Student: Which surface of the cell division protein BolA does this nanobody cover?

Tutor: It lies across exposed strands, a neighboring helix and a short loop. All structures and binding effects here are computed, not measured.

Student: I number each chain sequentially, without an antibody scheme.

The target is MTSEEIEQLVQDSLDLAEVRVSLEGGHASVIAVSERFADMSRVKKQQLVYGPLKPMITSGELHAVSIKTYTPVEWQRQKKLGMLS

The starting nanobody is QVQLQESGGGLVQAGGSLRLSCAASGTISSIDFMGWYRQAPGKEREFVATIYFFGSTNYADSVKGRFTISRDNAKNTVYLQMNSLKPEDTAVYYCAVDLESGLFGPYWGQGTQVTVSS

Structure prediction before any mutation:
Amino acid sequence: MTSEEIEQLVQDSLDLAEVRVSLEGGHASVIAVSERFADMSRVKKQQLVYGPLKPMITSGELHAVSIKTYTPVEWQRQKKLGMLS
Amino acid sequence: QVQLQESGGGLVQAGGSLRLSCAASGTISSIDFMGWYRQAPGKEREFVATIYFFGSTNYADSVKGRFTISRDNAKNTVYLQMNSLKPEDTAVYYCAVDLESGLFGPYWGQGTQVTVSS
């Protein structure tokens, strides 16, 4: 299982503006970007992204998933902060 | 920066039980997942269990049916109830957390020793 395969799985399932995945062992770190998140609760945002990954967690291919969700505006701000540090 | 304090480790006879706790402090961010990993001497760190703030749990096959993970969101604390302990459960147990905001984790605790004698 590669990070690109996980990215594609999430992208195909949710049609997000951007998905970035890094994978280390059984732990996937996911950045998901969409305007859809602007009006979602914390629970709903996490569950939305977690859902497509659930079969891999059930199978044991993934042990844990770290999920960060952003609107496009929030993501641009986050990238800008990363450049300044 | 989040700080993690594990407790509850110790020495116990095979068949016994221990309850580990890990309290997270030093952050105002909510915590998305909390979990436990362990490392025995001469072995790689291995996954034990995770729990998400919305209640989803996952366990390593070697501990299913014996270990139970739970969390108290108000206290930012994760627990691991370990029953029917075996000598092969002997390890340093590490707490891990992932924050809602900020940089990706997981952030790791310092570890607590669990020793199971036969």
């Amino acid at each position: 299982m590669t990070s690109e395969e996980i990215e594609q799985l999430v992208q195909d399932s949710l049609d997000l503006a951007e998905v970035r995945v890094s994978l280390e062992g059984g732990h996937a770190s996911v950045i998901a970007v969409s305007e859809r998140f602007a009006d979602m609760s914390r629970v709903k945002k996490q569950q939305l992204v977690y859902g497509p990954l659930k079969p891999m967690i059930t199978s044991g291919e993934l042990h844990a998933v770290s999920i960060k969700t952003y609107t496009p505006v929030e993501w641009q701000r986050q990238k800008k902060l990363g450049m300044l540090s | 920066q989040v700080q993690l304090q594990e407790s509850g480790g110790g020495l116990v006879q095979a068949g016994g039980s221990l309850r580990l706790s890990c309290a997270a402090s030093g952050t105002i961010s909510s915590i998305d997942f909390m979990g436990w990993y362990r490392q025995a001497p001469g072995k790689e760190r291995e996954f034990v269990a995770t729990i998400y703030f919305f209640g989803s749990t996952n366990y390593a096959d070697s501990v299913k049916g014996r270990f139970t993970i739970s969390r108290d969101n108000a206290k930012n604390t994760v627990y691991l109830q370990m029953n029917s302990l075996k000598p092969e459960d002997t390890a340093v147990y590490y707490c891990a957390v992932d924050l809602e905001s900020g940089l990706f984790g997981p952030y790791w605790g310092q570890g607590t020793q669990v020793t199971v004698s036969s």

What does changing the binder's aspartate 32 to tyrosine, in CDR1, do?

Tutor: It is predicted to weaken binding. The ring keeps a hydrogen bond to target Gln46 and rests against Ser66 and Ile67, but cannot replace the salt bridge to Arg42, which probably matters more. The starting design remains the running best.

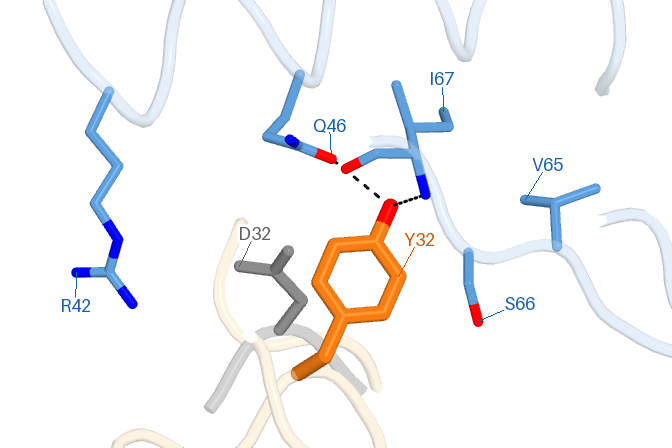
Aspartate 32 to tyrosine near target Arg42 and Gln46, with the old side chain gray, the new orange and target residues blue. In every panel, a dashed line is a polar contact in that particular model; only those that persist from model to model count as bonds in the text.

Student: What about phenylalanine 33 to tryptophan in CDR1, serine 56 to leucine in CDR2 and proline 106 to alanine in CDR3?

Tutor: The predicted effect is strongly negative. Phe33 lies against target His27 and Ala64 to Ser66, Ser56 bonds to Tyr50, and Pro106 touches His27. The variant has no reliable placement, so its contacts are unknown.

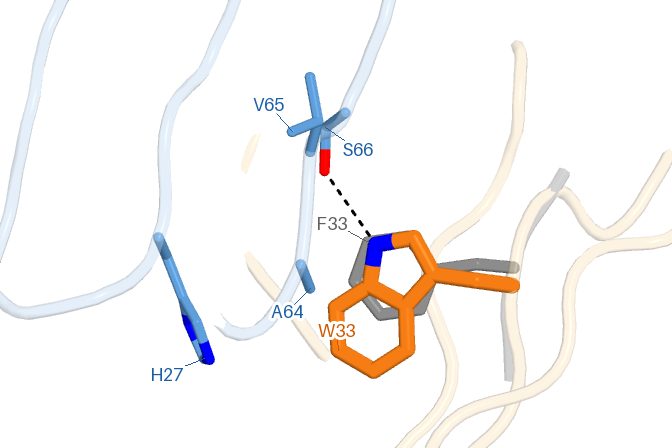
Phenylalanine 33 to tryptophan beside target His27, Ala64, Val65 and Ser66.

Student: And phenylalanine 54 to tryptophan and serine 56 to isoleucine in CDR2, with phenylalanine 104 to isoleucine in CDR3?

Tutor: This step is predicted to boost binding and becomes the running best. Trp54 covers the same target helix residues, Gln46, Gln47 and Tyr50, while Ile56 gives up a hydrogen bond but still leans on Tyr50. Ile104 shrinks a broad strand contact to Ser29 alone, and binder Asp98 gains a salt bridge to Lys68. More nonpolar cover on the helix may help.

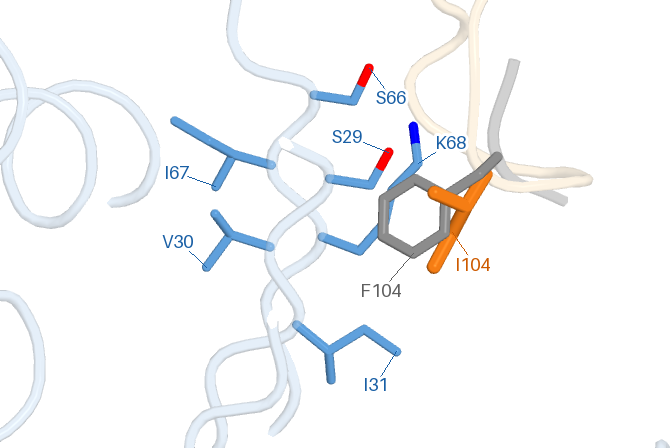
Phenylalanine 104 to isoleucine near target Ser29, Ile31 and Lys68.

Student: Next come phenylalanine 33 to asparagine, phenylalanine 53 to leucine and serine 101 to aspartate, one in each CDR.

Tutor: Together they are predicted to be beneficial, giving a new running best. Asn33 replaces ring contacts with hydrogen bonds to target Gln46 and the Val65 backbone, plausibly suiting an exposed strand edge. Leu53 keeps Arg42 and Val43 but leaves Gln46, and Asp101's backbone bonds to Lys68. Framework Tyr37 gains a bond to target His27, though Asp98's salt bridge goes. No substitution can take sole credit.

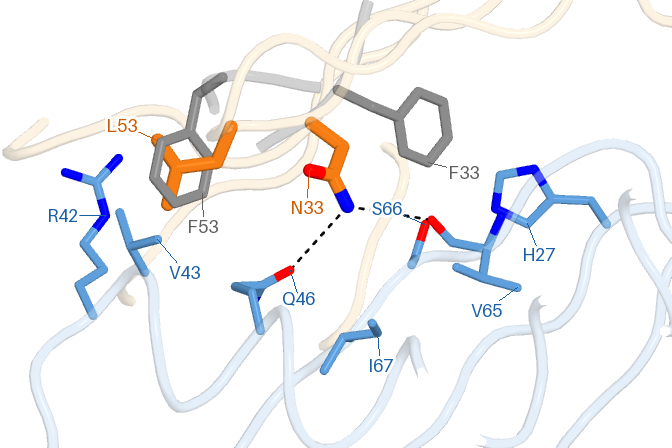
Phenylalanine 33 to asparagine and phenylalanine 53 to leucine near target Arg42, Gln46 and Val65.

Student: What if we revert tryptophan 54 to phenylalanine?

Tutor: That is inferior by the score, so Trp54 stays. Both rings touch target Gln46, Gln47 and Tyr50; the larger presumably covers them more fully.

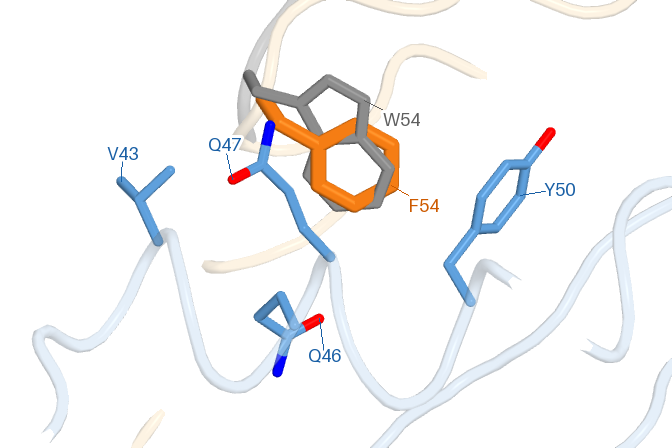
Tryptophan 54 to phenylalanine against target Gln46, Gln47 and Tyr50.

Student: How about isoleucine 31 to tyrosine in CDR1, with isoleucine 104 to tyrosine and glycine 105 to leucine in CDR3?

Tutor: The set is predicted to diminish binding. Tyr31 keeps the backbone bond to target Arg42. In the running best, Ile104 now spans target Ser29, Ile31 and Ser66 to Lys68; tyrosine reaches Ser22 but leaves Ser66 and Ile67. Leu105 loses glycine's backbone bond to Ser29, suggesting a crowded loop.

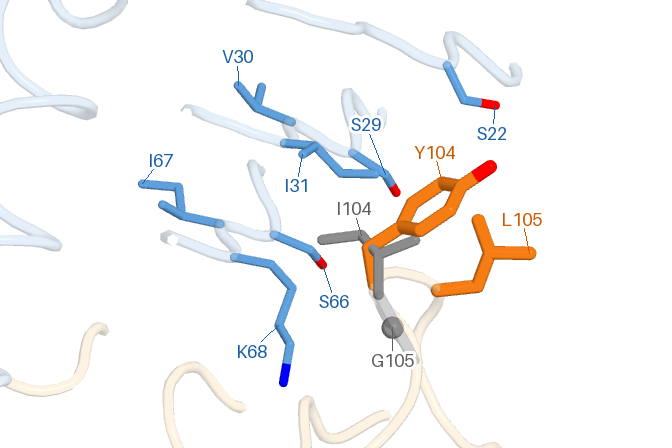
Isoleucine 104 to tyrosine and glycine 105 to leucine near target Ser22, Ser29 and Lys68.

Student: And isoleucine 31 to aspartate alone?

Tutor: It is predicted to be highly deleterious, and no dependable complex emerges. Binder Ile31 bonds to target Arg42 through its backbone, so contacts don't explain this. Its nonpolar side chain may support CDR1's shape.

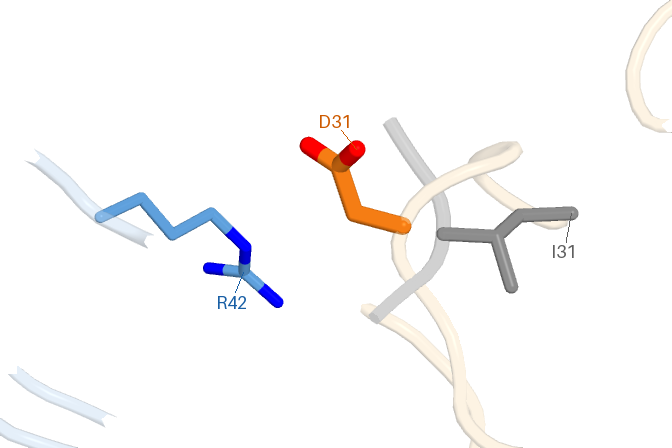
Isoleucine 31 to aspartate beside target Arg42.

Student: Consider isoleucine 31 to valine, tyrosine 52 to glycine in CDR2 and glycine 102 to aspartate in CDR3.

Tutor: These are predicted to weaken binding sharply, leaving the placement uncertain. Tyr52 lies against target Tyr50 and Val65 and bonds to the Val65 backbone, so removing its ring is a plausible cause. However, positions 31 and 102, whose backbones hold Arg42 and Lys68, also change.

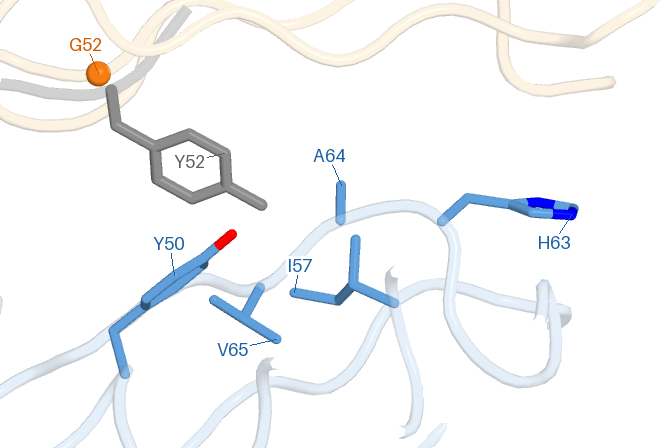
Tyrosine 52 to glycine, laid onto the earlier design's pose, near target Tyr50 and Val65.

Student: Within CDR3, what of aspartate 98 to glutamate, glycine 102 to serine and proline 106 to methionine?

Tutor: The result is far inferior by the score. Glu98 still bonds to target Ser66, but Ser102 loses the backbone bond to Lys68, and Met106 only grazes His27. Binder Asn33 also releases Gln46. Glycine and proline may set the loop's shape.

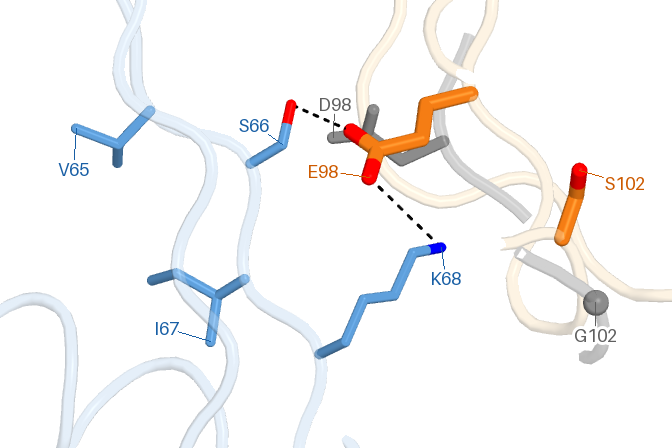
Aspartate 98 to glutamate and glycine 102 to serine near target Ser66 and Lys68.

Student: And glutamate 100 to histidine, in the same loop?

Tutor: It is predicted to be neutral, and the running best stands. Histidine loses the salt bridge to target Arg42 but still rests on it and keeps the backbone bond to Lys68. The charge seems dispensable, perhaps because binder Asp32 also pairs with Arg42.

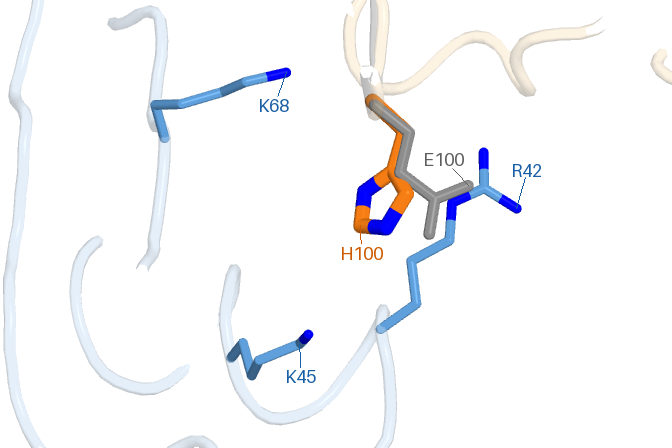
Glutamate 100 to histidine near target Arg42 and Lys68.

Student: What follows from asparagine 33 to proline, threonine 50 to leucine in CDR2 and leucine 103 to phenylalanine in CDR3?

Tutor: The predicted effect is very negative, with no trustworthy arrangement. Proline cannot supply Asn33's side-chain hydrogen bonds, and leucine may crowd target Ala64, where Thr50 sits. Leu103 only brushes Lys68 and Gln78.

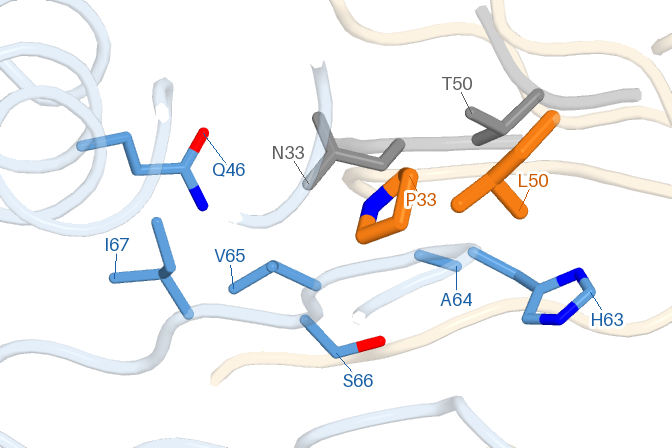
Asparagine 33 to proline and threonine 50 to leucine near target Gln46, Ala64 and Val65.

Student: Take isoleucine 31 to proline, aspartate 98 to tyrosine and glycine 105 to asparagine.

Tutor: This step is predicted to be deleterious. Pro31 retains the bond to target Arg42, Tyr98 bonds to His27 instead of Ser66, and Asn105 drifts off Ser29. Binder Asp32 gains a salt bridge to Lys68, but Asn33 loses Gln46, and the exchange apparently falls short.

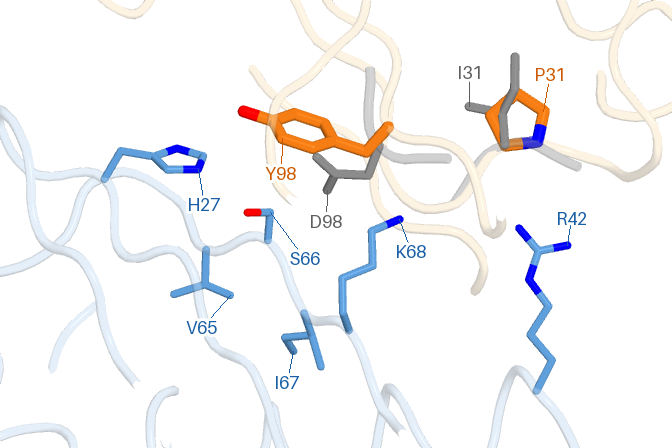
Aspartate 98 to tyrosine and isoleucine 31 to proline near target His27, Arg42 and Ser66.

Student: What about aspartate 32 to proline, threonine 50 to isoleucine and glycine 105 to alanine?

Tutor: They are predicted to diminish binding greatly. Pro32 touches target Gln46 but loses both the hydrogen bond to it and the Arg42 salt bridge. Ile50 still meets Ala64, while Ala105 lets go of Ser29. Binder residues 31 and 33 lose bonds too, suggesting that CDR1 shifts.

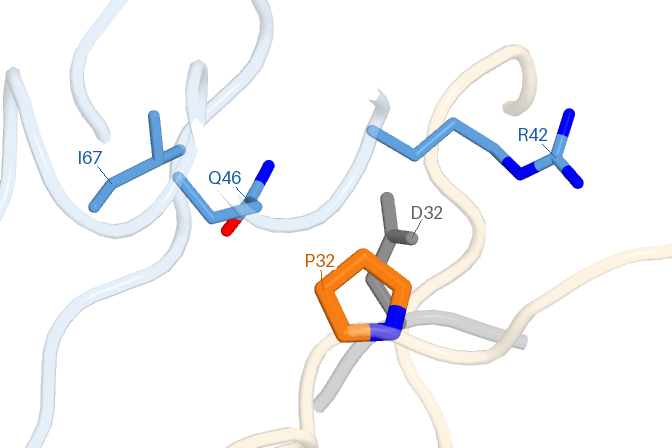
Aspartate 32 to proline beside target Arg42 and Gln46.

Student: And asparagine 33 to isoleucine, tryptophan 54 to serine and aspartate 101 to tryptophan?

Tutor: This combination is far inferior by the score and cannot be placed with confidence. It removes the amide that bonds to target Gln46 and the ring covering the helix, and adds bulk near Lys68. Any of these could contribute.

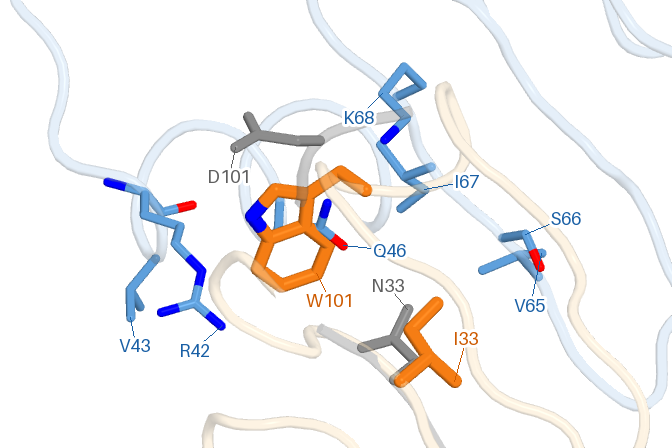
Aspartate 101 to tryptophan and asparagine 33 to isoleucine, laid onto the earlier design's pose, near target Gln46, Val65 and Lys68.

Student: How do isoleucine 31 to aspartate, asparagine 33 to serine and aspartate 98 to glycine fare?

Tutor: They are predicted to weaken binding severely, again without a settled position. Asp31 alone already has that effect. Serine may also be too short to reach target Gln46, and glycine has no side chain to offer Ser66.

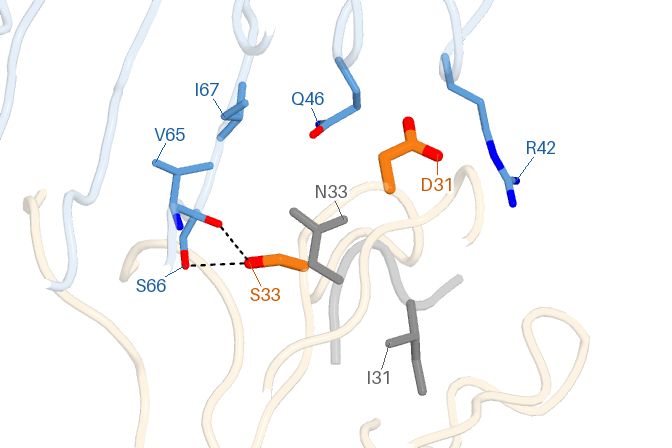
Asparagine 33 to serine and isoleucine 31 to aspartate near target Arg42, Gln46 and Val65.

Student: What of leucine 53 to threonine, aspartate 101 to asparagine and isoleucine 104 to leucine?

Tutor: The predicted effect is negative. The shorter Thr53 scarcely reaches target Arg42 and Val43, Asn101 loses the backbone bond to Lys68, and Leu104 leaves Ile67. A looser fit is a likely reason.

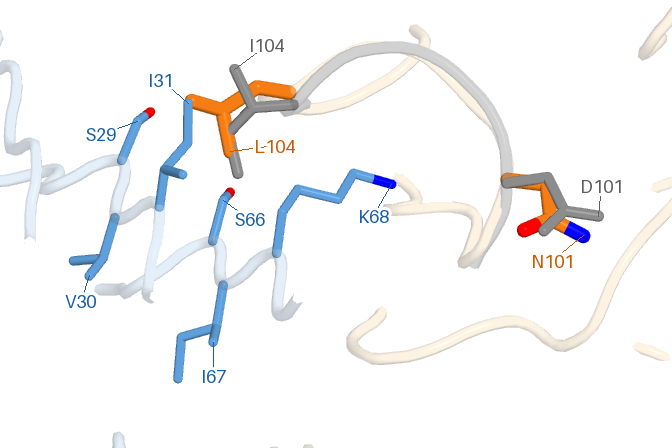
Isoleucine 104 to leucine and aspartate 101 to asparagine near target Ile67 and Lys68.

Student: And isoleucine 31 to leucine?

Tutor: It is predicted to strengthen binding and becomes the running best. The backbone bond to target Arg42 persists, and binder Asp101 loses its bond to Lys68, so contacts don't explain the gain. Leucine may seat CDR1 better.

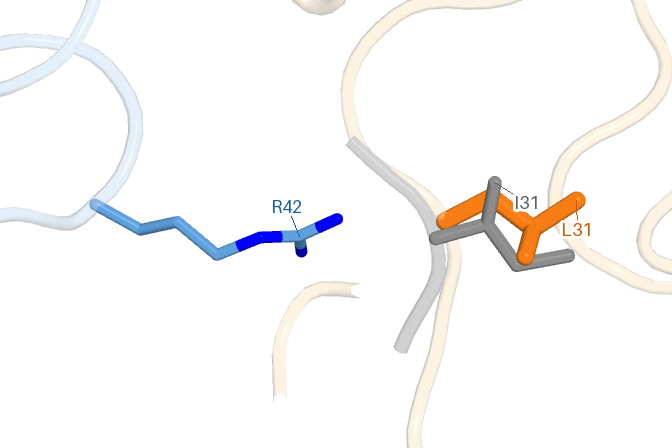
Isoleucine 31 to leucine beside target Arg42.

Student: Which design is best overall?

Tutor: That one, far superior to the start by the score, with a confidently predicted interface. It carries forward Leu31, Asn33, Leu53, Trp54, Ile56, Asp101 and Ile104.

Its sequence is QVQLQESGGGLVQAGGSLRLSCAASGTISSLDNMGWYRQAPGKEREFVATIYLWGITNYADSVKGRFTISRDNAKNTVYLQMNSLKPEDTAVYYCAVDLEDGLIGPYWGQGTQVTVSS

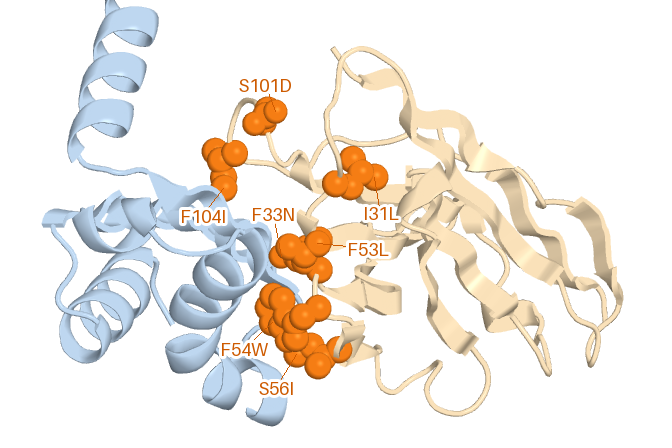
The final complex, with the target pale blue, the binder pale orange and side chains that differ from the start as orange spheres.

Student: So what does this target want from a binder?

Tutor: The predictions favor a polar center with nonpolar flanks. Binder Asp32 and Asn33 engage target Arg42, Gln46 and the Val65 backbone, while Asp98 bonds to Ser66. Tyr52, Leu53, Trp54 and Ile56 cover the helix, and Ile104 lies on the strands. Single substitutions support leucine at 31, aspartate at 32 and tryptophan at 54, and show that position 100 can do without its acid.

Other preferences rest on combined substitutions and are less certain, but they favor keeping Gly102, Gly105 and Pro106, so that CDR3's backbone can meet target Lys68 and Ser29. The predictions argue against aspartate at 31, losing the acid at 32, shrinking the rings at 52 and 54, and adding bulk at 105.